Reading an antibody interface with a YjgF-like protein

The target is a YjgF-like protein, or possibly one domain of it, from the leotiomyceta fungi. The site spans a loop near its N-terminus, other surface loops and neighbouring helices.

Target sequence: MKAISPTRAPATIGPYVHAIVHKDLVFTTACIPLDPESMKLVPGDAETQLRRIFENLKIILGEAGTTLDRIIKQNVYLTDFEGQFEAFNKVSREYLGEHKPARATMRVLGLPKGAEMGVDVVVAMPE

The binder is an antibody Fv, which starts as: VH: QVQLQQSGAELVRPGTSVKVSCKASGYLKKLPLTEWIKQRPGQGLEWIGVINTLTGRTNYNEKFRVKATLTADKSSSTAYMQLSSLTSDDSAVYFCARYRFAYWGQGTLVTVSA VL: DIVMTQAAPSVPVTPGESVSISCRSSKSLGYGGRNANIFWFLQRPGQSPQVLIYRVSNRASGVPDRFSGSGSGTAFTLRISRVEAEDVGVYYCMQGEYDPLTFGSGTRLEIK

Here is the predicted structure of the unmutated complex.
């Protein structure tokens, strides 16, 4: 197994890594909308925060040697399901285009640092 | 008042090493990423690598992986780039940049003369 | 590595006119052809590069609104309306999406 700790990603806030590569699969941490420069949650609406989450996923997957269009599974964590679900679908389509991964979407009571949304993914390595 | 201050010009011999510094002021001191860029006289820009000054992690352009070593001293808010085994191809201006390239140092001229 | 191509090494312009500077990437950037991490810089003689545009179309702080960026996929454009004498210099595009970060070869803006 290979641990991924990207130079450009926000630092982890506990005893975990950004991703693990095992064989041809990549398993990521749940990304929240942290700005890697300020180390703070980005302000703004749900779409703005979700774009930051996807940019953080890009950083992690790039370091692992894969891309967003190889996502197999998304796990989506929302604190305000009704207010955030459509925003998630819009931003995910923006980043994934026609690619459609398996997905679990769920309401949660909270996320680290008071984040309102989080996403983790399982991704295939390129062939 | 917010700036990146680089060390002065260097005139060095082939085969030696040189260390360029980049000191941050103001709120730049708290930001993690410092990028390093090379520009040969009359030519374009090449990205050398990046260092996260909070974690010490680096990522290099493969072209520079052996040539350059990026380090940082968090207590002095200073990033460093060491260039080793210098040749005439290393003669260039070297820039540091921070905050998504919003701030650039003034550049450090390195001249390698036989 | 992603190659960024600026086909024009120089562009002459009459003060007050508008000009466009083109940049193409060897690979589609962004997601669905959108949200590419494209920068535009101006480097005046003897100076450090100065960021003008980030993420294709966002002006950096203090940059006049006569500078605009557009594009998607593999094709990106910097537009300068009502060119002024202070706009002379070399313009570089850069992709910030994948390491190694890569710059275009530069386009010199020349006032006639």
């Amino acid at each position: 197994m290979k641990a991924i700790s990207p130079t450009r990603a926000p630092a982890t806030i506990g005893p975990y890594v950004h991703a693990i590569v095992h064989k041809d699969l990549v398993f990521t941490t749940a990304c929240i909308p942290l700005d890697p420069e300020s180390m703070k949650l980005v302000p703004g609406d749900a779409e703005t925060q979700l774009r930051r989450i996807f940019e953080n996923l890009k950083i992690i997957l790039g370091e692992a040697g894969t891309t967003l269009d190889r996502i197999i599974k998304q796990n989506v964590y929302l604190t305000d399901f009704e207010g955030q679900f459509e925003a998630f679908n819009k931003v995910s389509r923006e980043y994934l285009g026609e690619h459609k991964p398996a997905r679990a979407t769920m309401r949660v009571l909270g996320l680290p640092k008071g984040a309102e949304m989080g996403v983790d993914v399982v991704v295939a390595m390129p062939e | 008042q917010v700036q990146l201050q680089q060390s002065g010009a260097e005139l060095v011999r082939p085969g030696t090493s040189v260390k360029v510094s980049c000191k941050a002021s103001g709120y730049l001191k708290k930001l993690p990423l410092t990028e390093w860029i090379k520009q040969r006289p009359g030519q374009g820009l090449e990205w050398i690598g990046v260092i996260n000054t909070l974690t010490g992690r680096t990522n290099y352009n493969e072209k520079f992986r052996v040539k350059a070593t990026l380090t940082a001293d968090k207590s002095s808010s200073t990033a460093y780039m060491q260039l080793s085994s210098l040749t005439s191809d290393d003669s260039a201006v070297y820039f540091c940049a921070r905050y998504r390239f919003a701030y650039w140092g003034q550049g450090t001229l390195v001249t390698v003369s036989a | 590595d992603i190659v960024m191509t600026q086909a024009a090494p120089s562009v002459p312009v009459t003060p007050g006119e508008s000009v466009s500077i083109s940049c193409r990437s060897s690979k589609s950037l962004g997601y669905g052809g959108r949200n590419a991490n494209i920068f535009w810089f101006l480097q005046r003689p003897g100076q450090s590069p100065q960021v003008l545009i980030y993420r294709v179309s966002n002006r950096a702080s203090g940059v006049p609104d006569r500078f605009s960026g557009s594009g998607s996929g593999t094709a990106f454009t910097l537009r300068i309306s009502r060119v002024e004498a202070e706009d002379v210099g070399v313009y570089y595009c850069m992709q910030g999406e994948y390491d190694p970060l890569t710059f275009g070869s530069g386009t010199r803006l020349e006032i006639k």

Numbering is sequential along each chain. Binder residues are marked VH or VL, and unmarked residues belong to the target. All structures and verdicts on binding come from computation, and none has been checked by experiment. Each variant is compared with the parent sequence, the best design up to that point.

Variant 1. VH Asn52Ile + Arg100Phe ranks far worse. In the parent, VH Asn52 in CDR-H2 hydrogen-bonds to the Thr7 backbone, and VH Arg100 in CDR-H3 forms a salt bridge with Asp35. Neither hydrophobic replacement can supply such bonds, which may be why no reliable pose emerges.

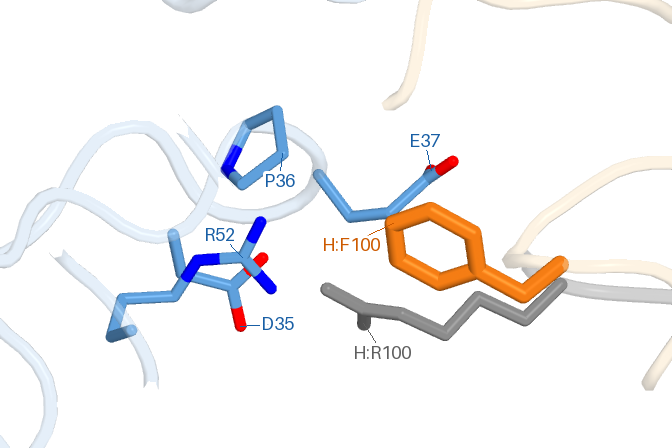
VH Arg100Phe overlaid on the parent pose near Asp35, Glu37 and Arg52, with the old side chain gray, the new one orange and target residues blue. Throughout, dashed lines are the polar contacts of just the one model drawn; some don't hold up in repeat predictions, and the text doesn't count them.

Variant 2. VH Val50Thr + Tyr99Phe has a strongly negative predicted effect. VH Val50 lies against Thr7 and Arg8, and VH Tyr99 against Glu37. Both substitutions look conservative, yet the variant cannot be placed with confidence, and the parent's contacts offer no clear explanation.

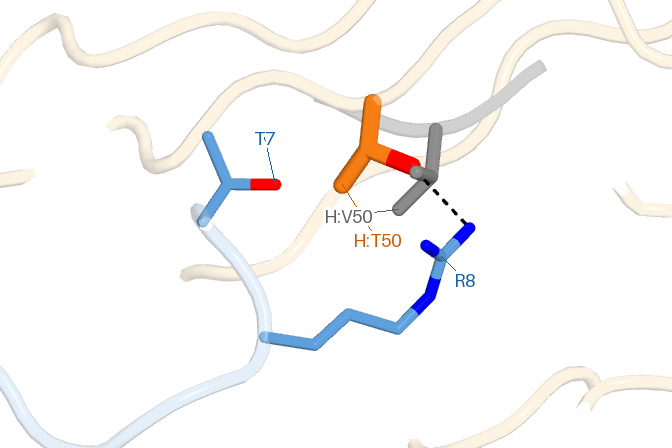
VH Val50Thr beside Thr7 and Arg8.

Variant 3. With VH Leu33Asn + Arg100Trp, the modelled interaction gets much weaker, leaving no trustworthy pose. VH Leu33 in CDR-H1 normally touches Thr7, Arg8 and Glu37, spanning two target loops. Asparagine offers less nonpolar surface and tryptophan no charge for Asp35, so either could be responsible.

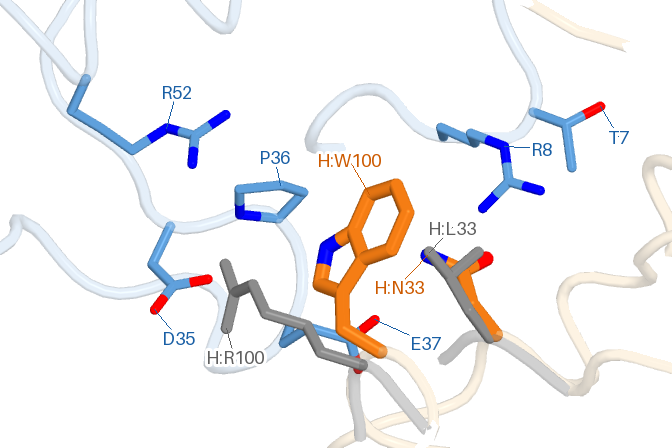
VH Leu33Asn + Arg100Trp overlaid on the parent pose near Thr7, Arg8, Asp35 and Glu37.

Variant 4. VH Pro32Gly + Leu54Tyr ranks far better and becomes the parent sequence. VH Pro32 only rests against Glu37, whereas glycine makes a backbone-to-backbone hydrogen bond with it, as does its neighbour VH Leu33 with its own backbone. Glycine has the amide hydrogen and flexibility that proline lacks, which plausibly helps. VH Tyr54 grazes Ala11 where leucine had no steady contact, so it may contribute too.

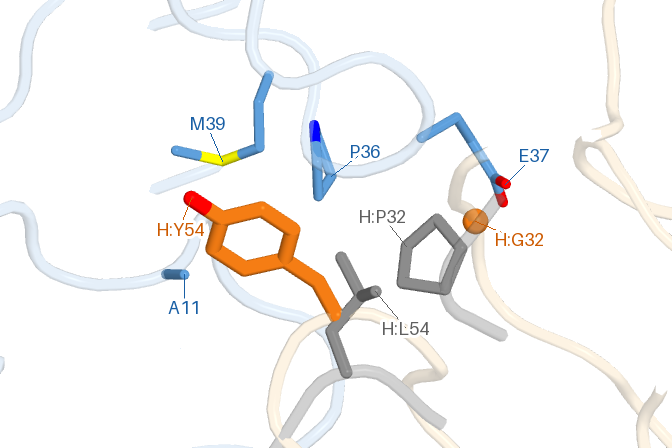
VH Pro32Gly + Leu54Tyr among Ala11, Pro36, Glu37 and Met39.

Variant 5. The predicted effect of VH Tyr54Trp + VL Gly33Ser is positive, and both are carried forward. Where tyrosine only brushed Ala11, VH Trp54 hydrogen-bonds to the Glu37 backbone and lies against Ser38 and Met39. Indole's broad face and NH donor seem well suited to this loop. VL Ser33 adds only a faint touch on Glu94, though its share is not isolated.

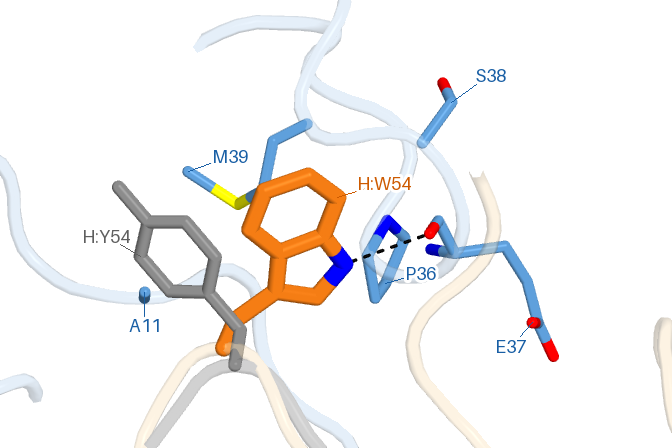
VH Tyr54Trp with Ala11, Glu37, Ser38 and Met39.

Variant 6. VH Leu33His + VL Tyr31Gly ranks much worse. VH His33 adds hydrogen bonding to Glu37 and contact with Arg8 and Pro36. In CDR-L1, however, VL Tyr31 gives up its hydrogen bond to Thr67 and its packing on Thr67 and Asp69, while glycine scarcely reaches Glu94. Local gains evidently need not improve the whole interface.

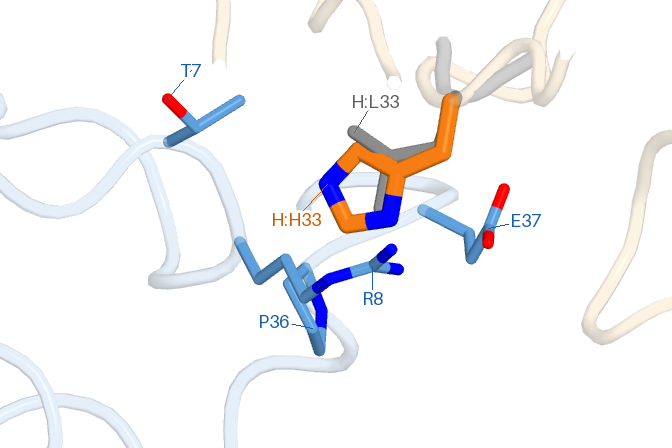
VH Leu33His near Thr7, Arg8, Pro36 and Glu37.

Variant 7. VH Trp54Leu + VL Leu101Phe makes the modelled interaction far weaker. VH Leu54 loses the hydrogen bond to the Glu37 backbone and only skims Glu37 and Met39. VL Phe101 contacts Arg8 just as leucine does, so the missing indole is the likelier cause.

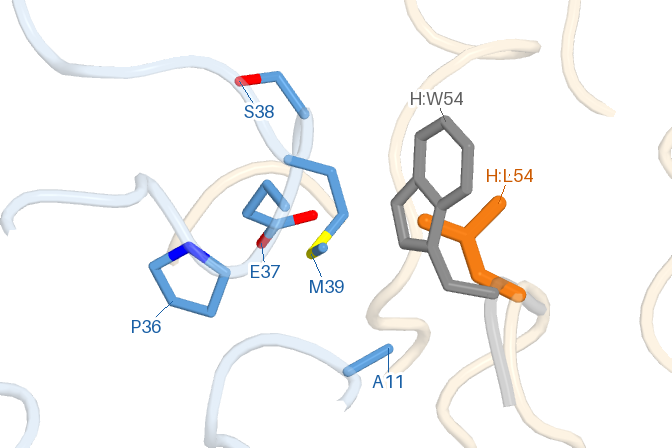
VH Trp54Leu facing Glu37, Ser38 and Met39.

Variant 8. For VH Tyr99Pro + VL Asp99Met, the predicted effect is large and negative. VL Met99 in CDR-L3 still touches Arg8 but cannot keep the aspartate's salt bridge. VH Pro99 retains contact with Glu37, although it may constrain CDR-H3. The lost charge pair is the most visible cost.

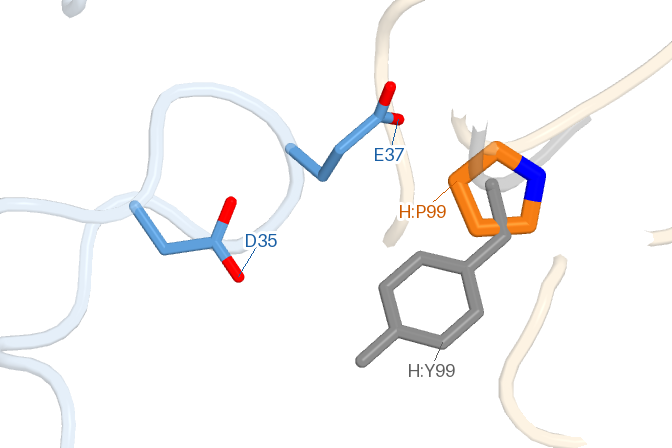
VH Tyr99Pro near Asp35 and Glu37.

Variant 9. VH Gly32Asp + VL Leu101Asp ranks far below the parent, and no dependable pose is found. VH Gly32 bonds to the Glu37 backbone, so aspartate there probably brings crowding and charge repulsion. At VL 101, a charge replaces leucine's nonpolar packing against Arg8.

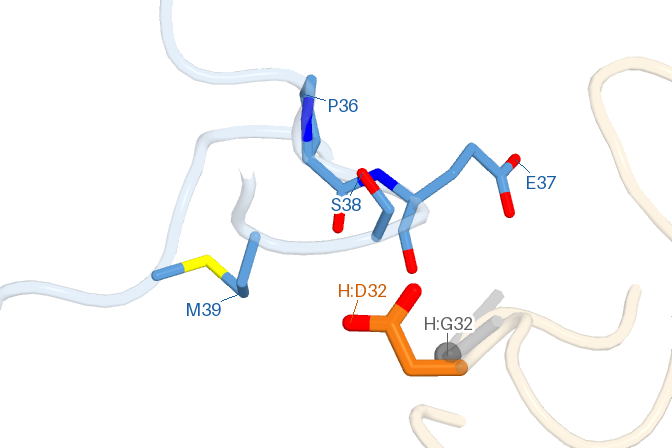
VH Gly32Asp overlaid on the parent pose beside Pro36, Glu37, Ser38 and Met39.

Variant 10. The modelled interaction gets weaker with VL Tyr31Leu + Glu97Lys. Neither new side chain holds a steady contact. The tyrosine's contacts with Thr67 and Asp69 disappear, as does the salt bridge from VL Glu97 to Lys58, a residue that an incoming lysine would be expected to repel.

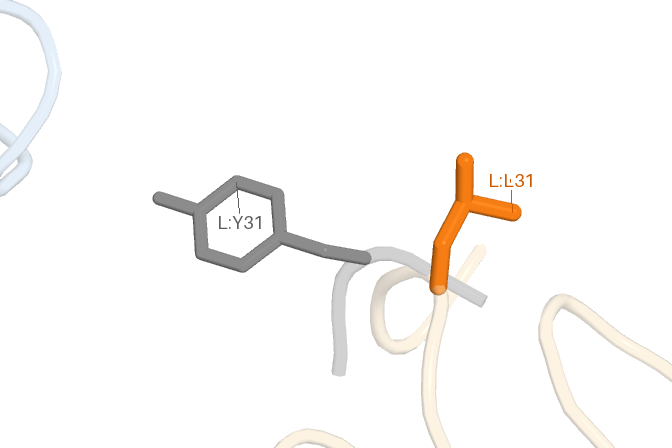
VL Tyr31Leu, with the parent overlaid on the new pose and no target residue near enough to draw.

Variant 11. VH Asn52Asp + Arg100Gly ranks far worse, and its placement is uncertain. Aspartate keeps asparagine's shape but lacks the side-chain donor suited to the Thr7 backbone. Glycine removes the salt bridge to Asp35. Their separate costs remain unknown.

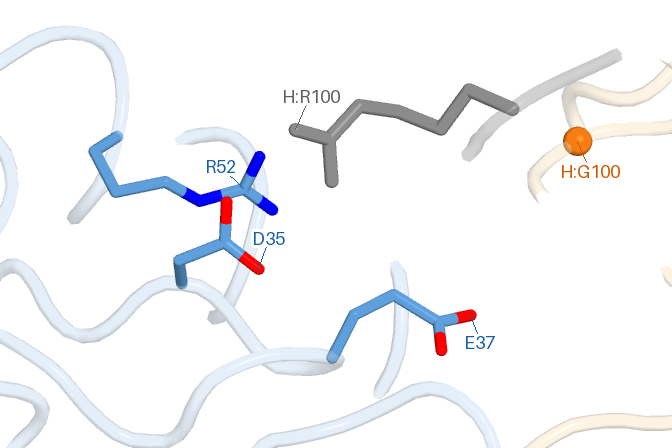
VH Arg100Gly with Asp35, Glu37 and Arg52.

Variant 12. VH Leu33Val + Trp54Ala has a sharply negative predicted effect. VH Val33 still meets Glu37 and also touches Arg8, but VH Ala54 loses the tryptophan's contacts altogether. The backbone bond between VH Gly32 and Glu37 goes too. As in variant 7, a smaller residue at VH 54 seems unable to hold this loop.

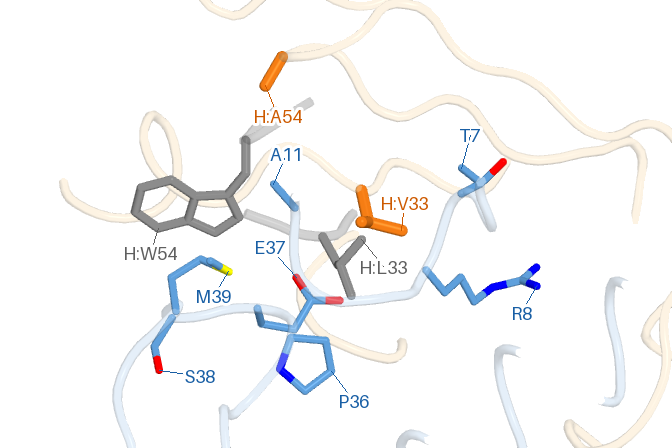
VH Leu33Val + Trp54Ala near Arg8, Glu37, Ser38 and Met39.

Variant 13. VH Thr55Asn + Tyr99Leu ranks better, giving a new parent sequence. VH Asn55 keeps threonine's contact with Ala11 and adds hydrogen bonds to the backbone of Pro6 and Thr7, probably because its amide reaches farther. VH Arg57 also regains a bond to the Ser5 backbone that was lost in variant 4. VH Leu99 lies against Glu37 as tyrosine did, suggesting that an aromatic ring is dispensable there.

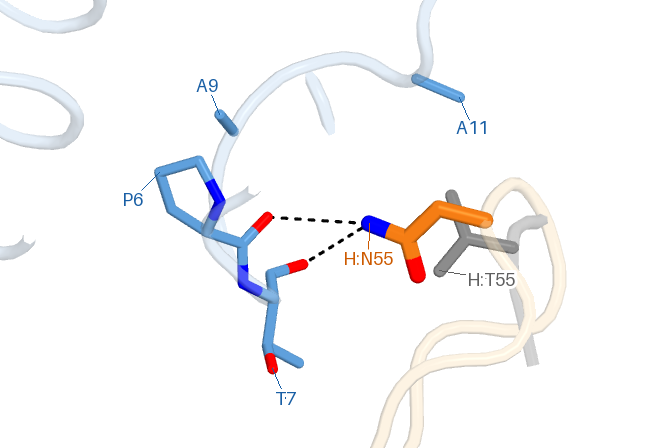
VH Thr55Asn beside Pro6, Thr7, Ala9 and Ala11.

Variant 14. The predicted effect of VL Tyr31Asn + Arg55Ser is negative. VL Tyr31, which in this parent sits on Lys58 and Leu68, gives way to an asparagine bonded to the backbone of Glu94 and Tyr95. VL Ser55 in CDR-L2 loses arginine's salt bridge to Glu55. The new bonds apparently do not repay these losses.

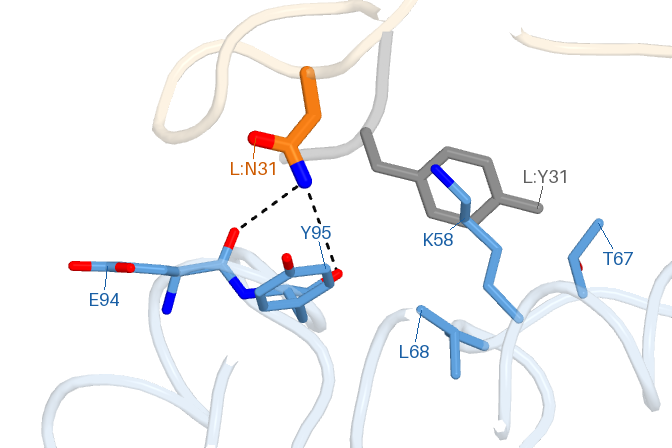
VL Tyr31Asn with Lys58, Leu68, Glu94 and Tyr95.

Variant 15. VH Arg100Tyr + VL Asn35His weakens the modelled interaction. VL His35 engages Lys58, Glu94 and Tyr95, where asparagine had no steady contact in this parent. VH Tyr100 hydrogen-bonds to Asp35 and touches Glu37, but a neutral hydroxyl may be a poor substitute for the salt bridge. VL Tyr31 also slips off Lys58.

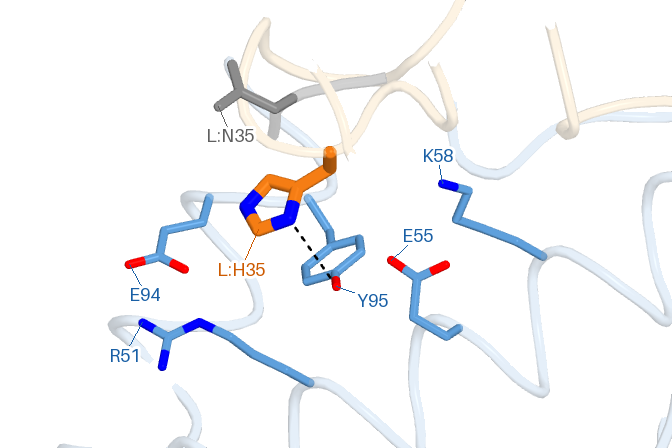
VL Asn35His near Glu55, Lys58, Glu94 and Tyr95.

Variant 16. VH Arg57His + Arg100His ranks worse. VH His57 keeps contact with Thr7 but loses arginine's hydrogen bonds to Ser5, and VH Asn55 loses its bond to Thr7. VH His100 merely brushes Glu37, leaving Asp35 without its salt bridge. Histidine, shorter and mostly uncharged, seems to reproduce neither arginine's role.

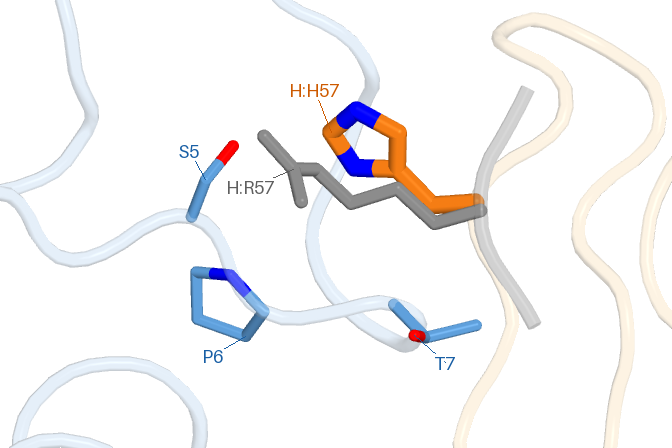
VH Arg57His beside Ser5, Pro6 and Thr7.

The best design overall is variant 13, which ranks far better than the start and has a confidently predicted interface. It carries VH Pro32Gly + Leu54Trp + Thr55Asn + Tyr99Leu and VL Gly33Ser.

Final sequence: VH: QVQLQQSGAELVRPGTSVKVSCKASGYLKKLGLTEWIKQRPGQGLEWIGVINTWNGRTNYNEKFRVKATLTADKSSSTAYMQLSSLTSDDSAVYFCARLRFAYWGQGTLVTVSA VL: DIVMTQAAPSVPVTPGESVSISCRSSKSLGYGSRNANIFWFLQRPGQSPQVLIYRVSNRASGVPDRFSGSGSGTAFTLRISRVEAEDVGVYYCMQGEYDPLTFGSGTRLEIK

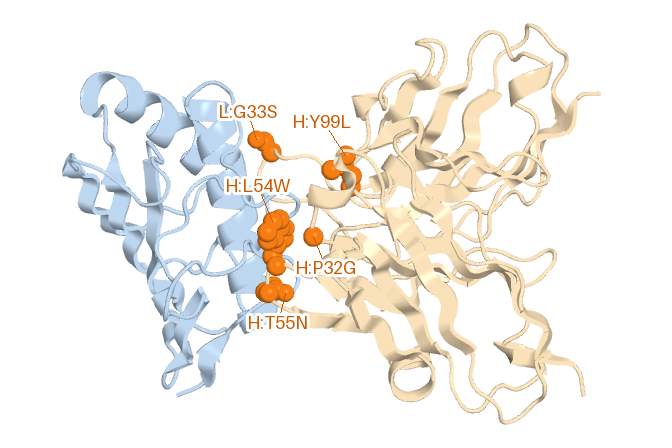
The final complex, with the target pale blue, the binder pale orange and side chains that differ from the start as orange spheres.

The predictions favor a binder that grips two target loops, often through their backbone. The stretch from Ser5 to Thr7 suits hydrogen-bond donors: VH Asn52, Asn55 and Arg57. The stretch from Glu37 to Met39 suits glycine at VH 32 and the large, hydrogen-bonding tryptophan at VH 54, with leucines at VH 33 and 99 packing on Glu37.

Complementary charges complete the modelled interface. VH Glu35 and VL Asp99 pair with Arg8, VH Arg100 with Asp35, VL Glu97 with Lys58, and VL Arg55 with Glu55. Tyrosine is favored at VL 31, although its partners shift between models.

Because substitutions come in pairs, these individual preferences are inferences. With that caveat, the predictions argue against shrinking VH 54, putting proline or aspartate at VH 32, removing the donors facing the N-terminal loop, or giving up a salt bridge, even in exchange for new contacts elsewhere.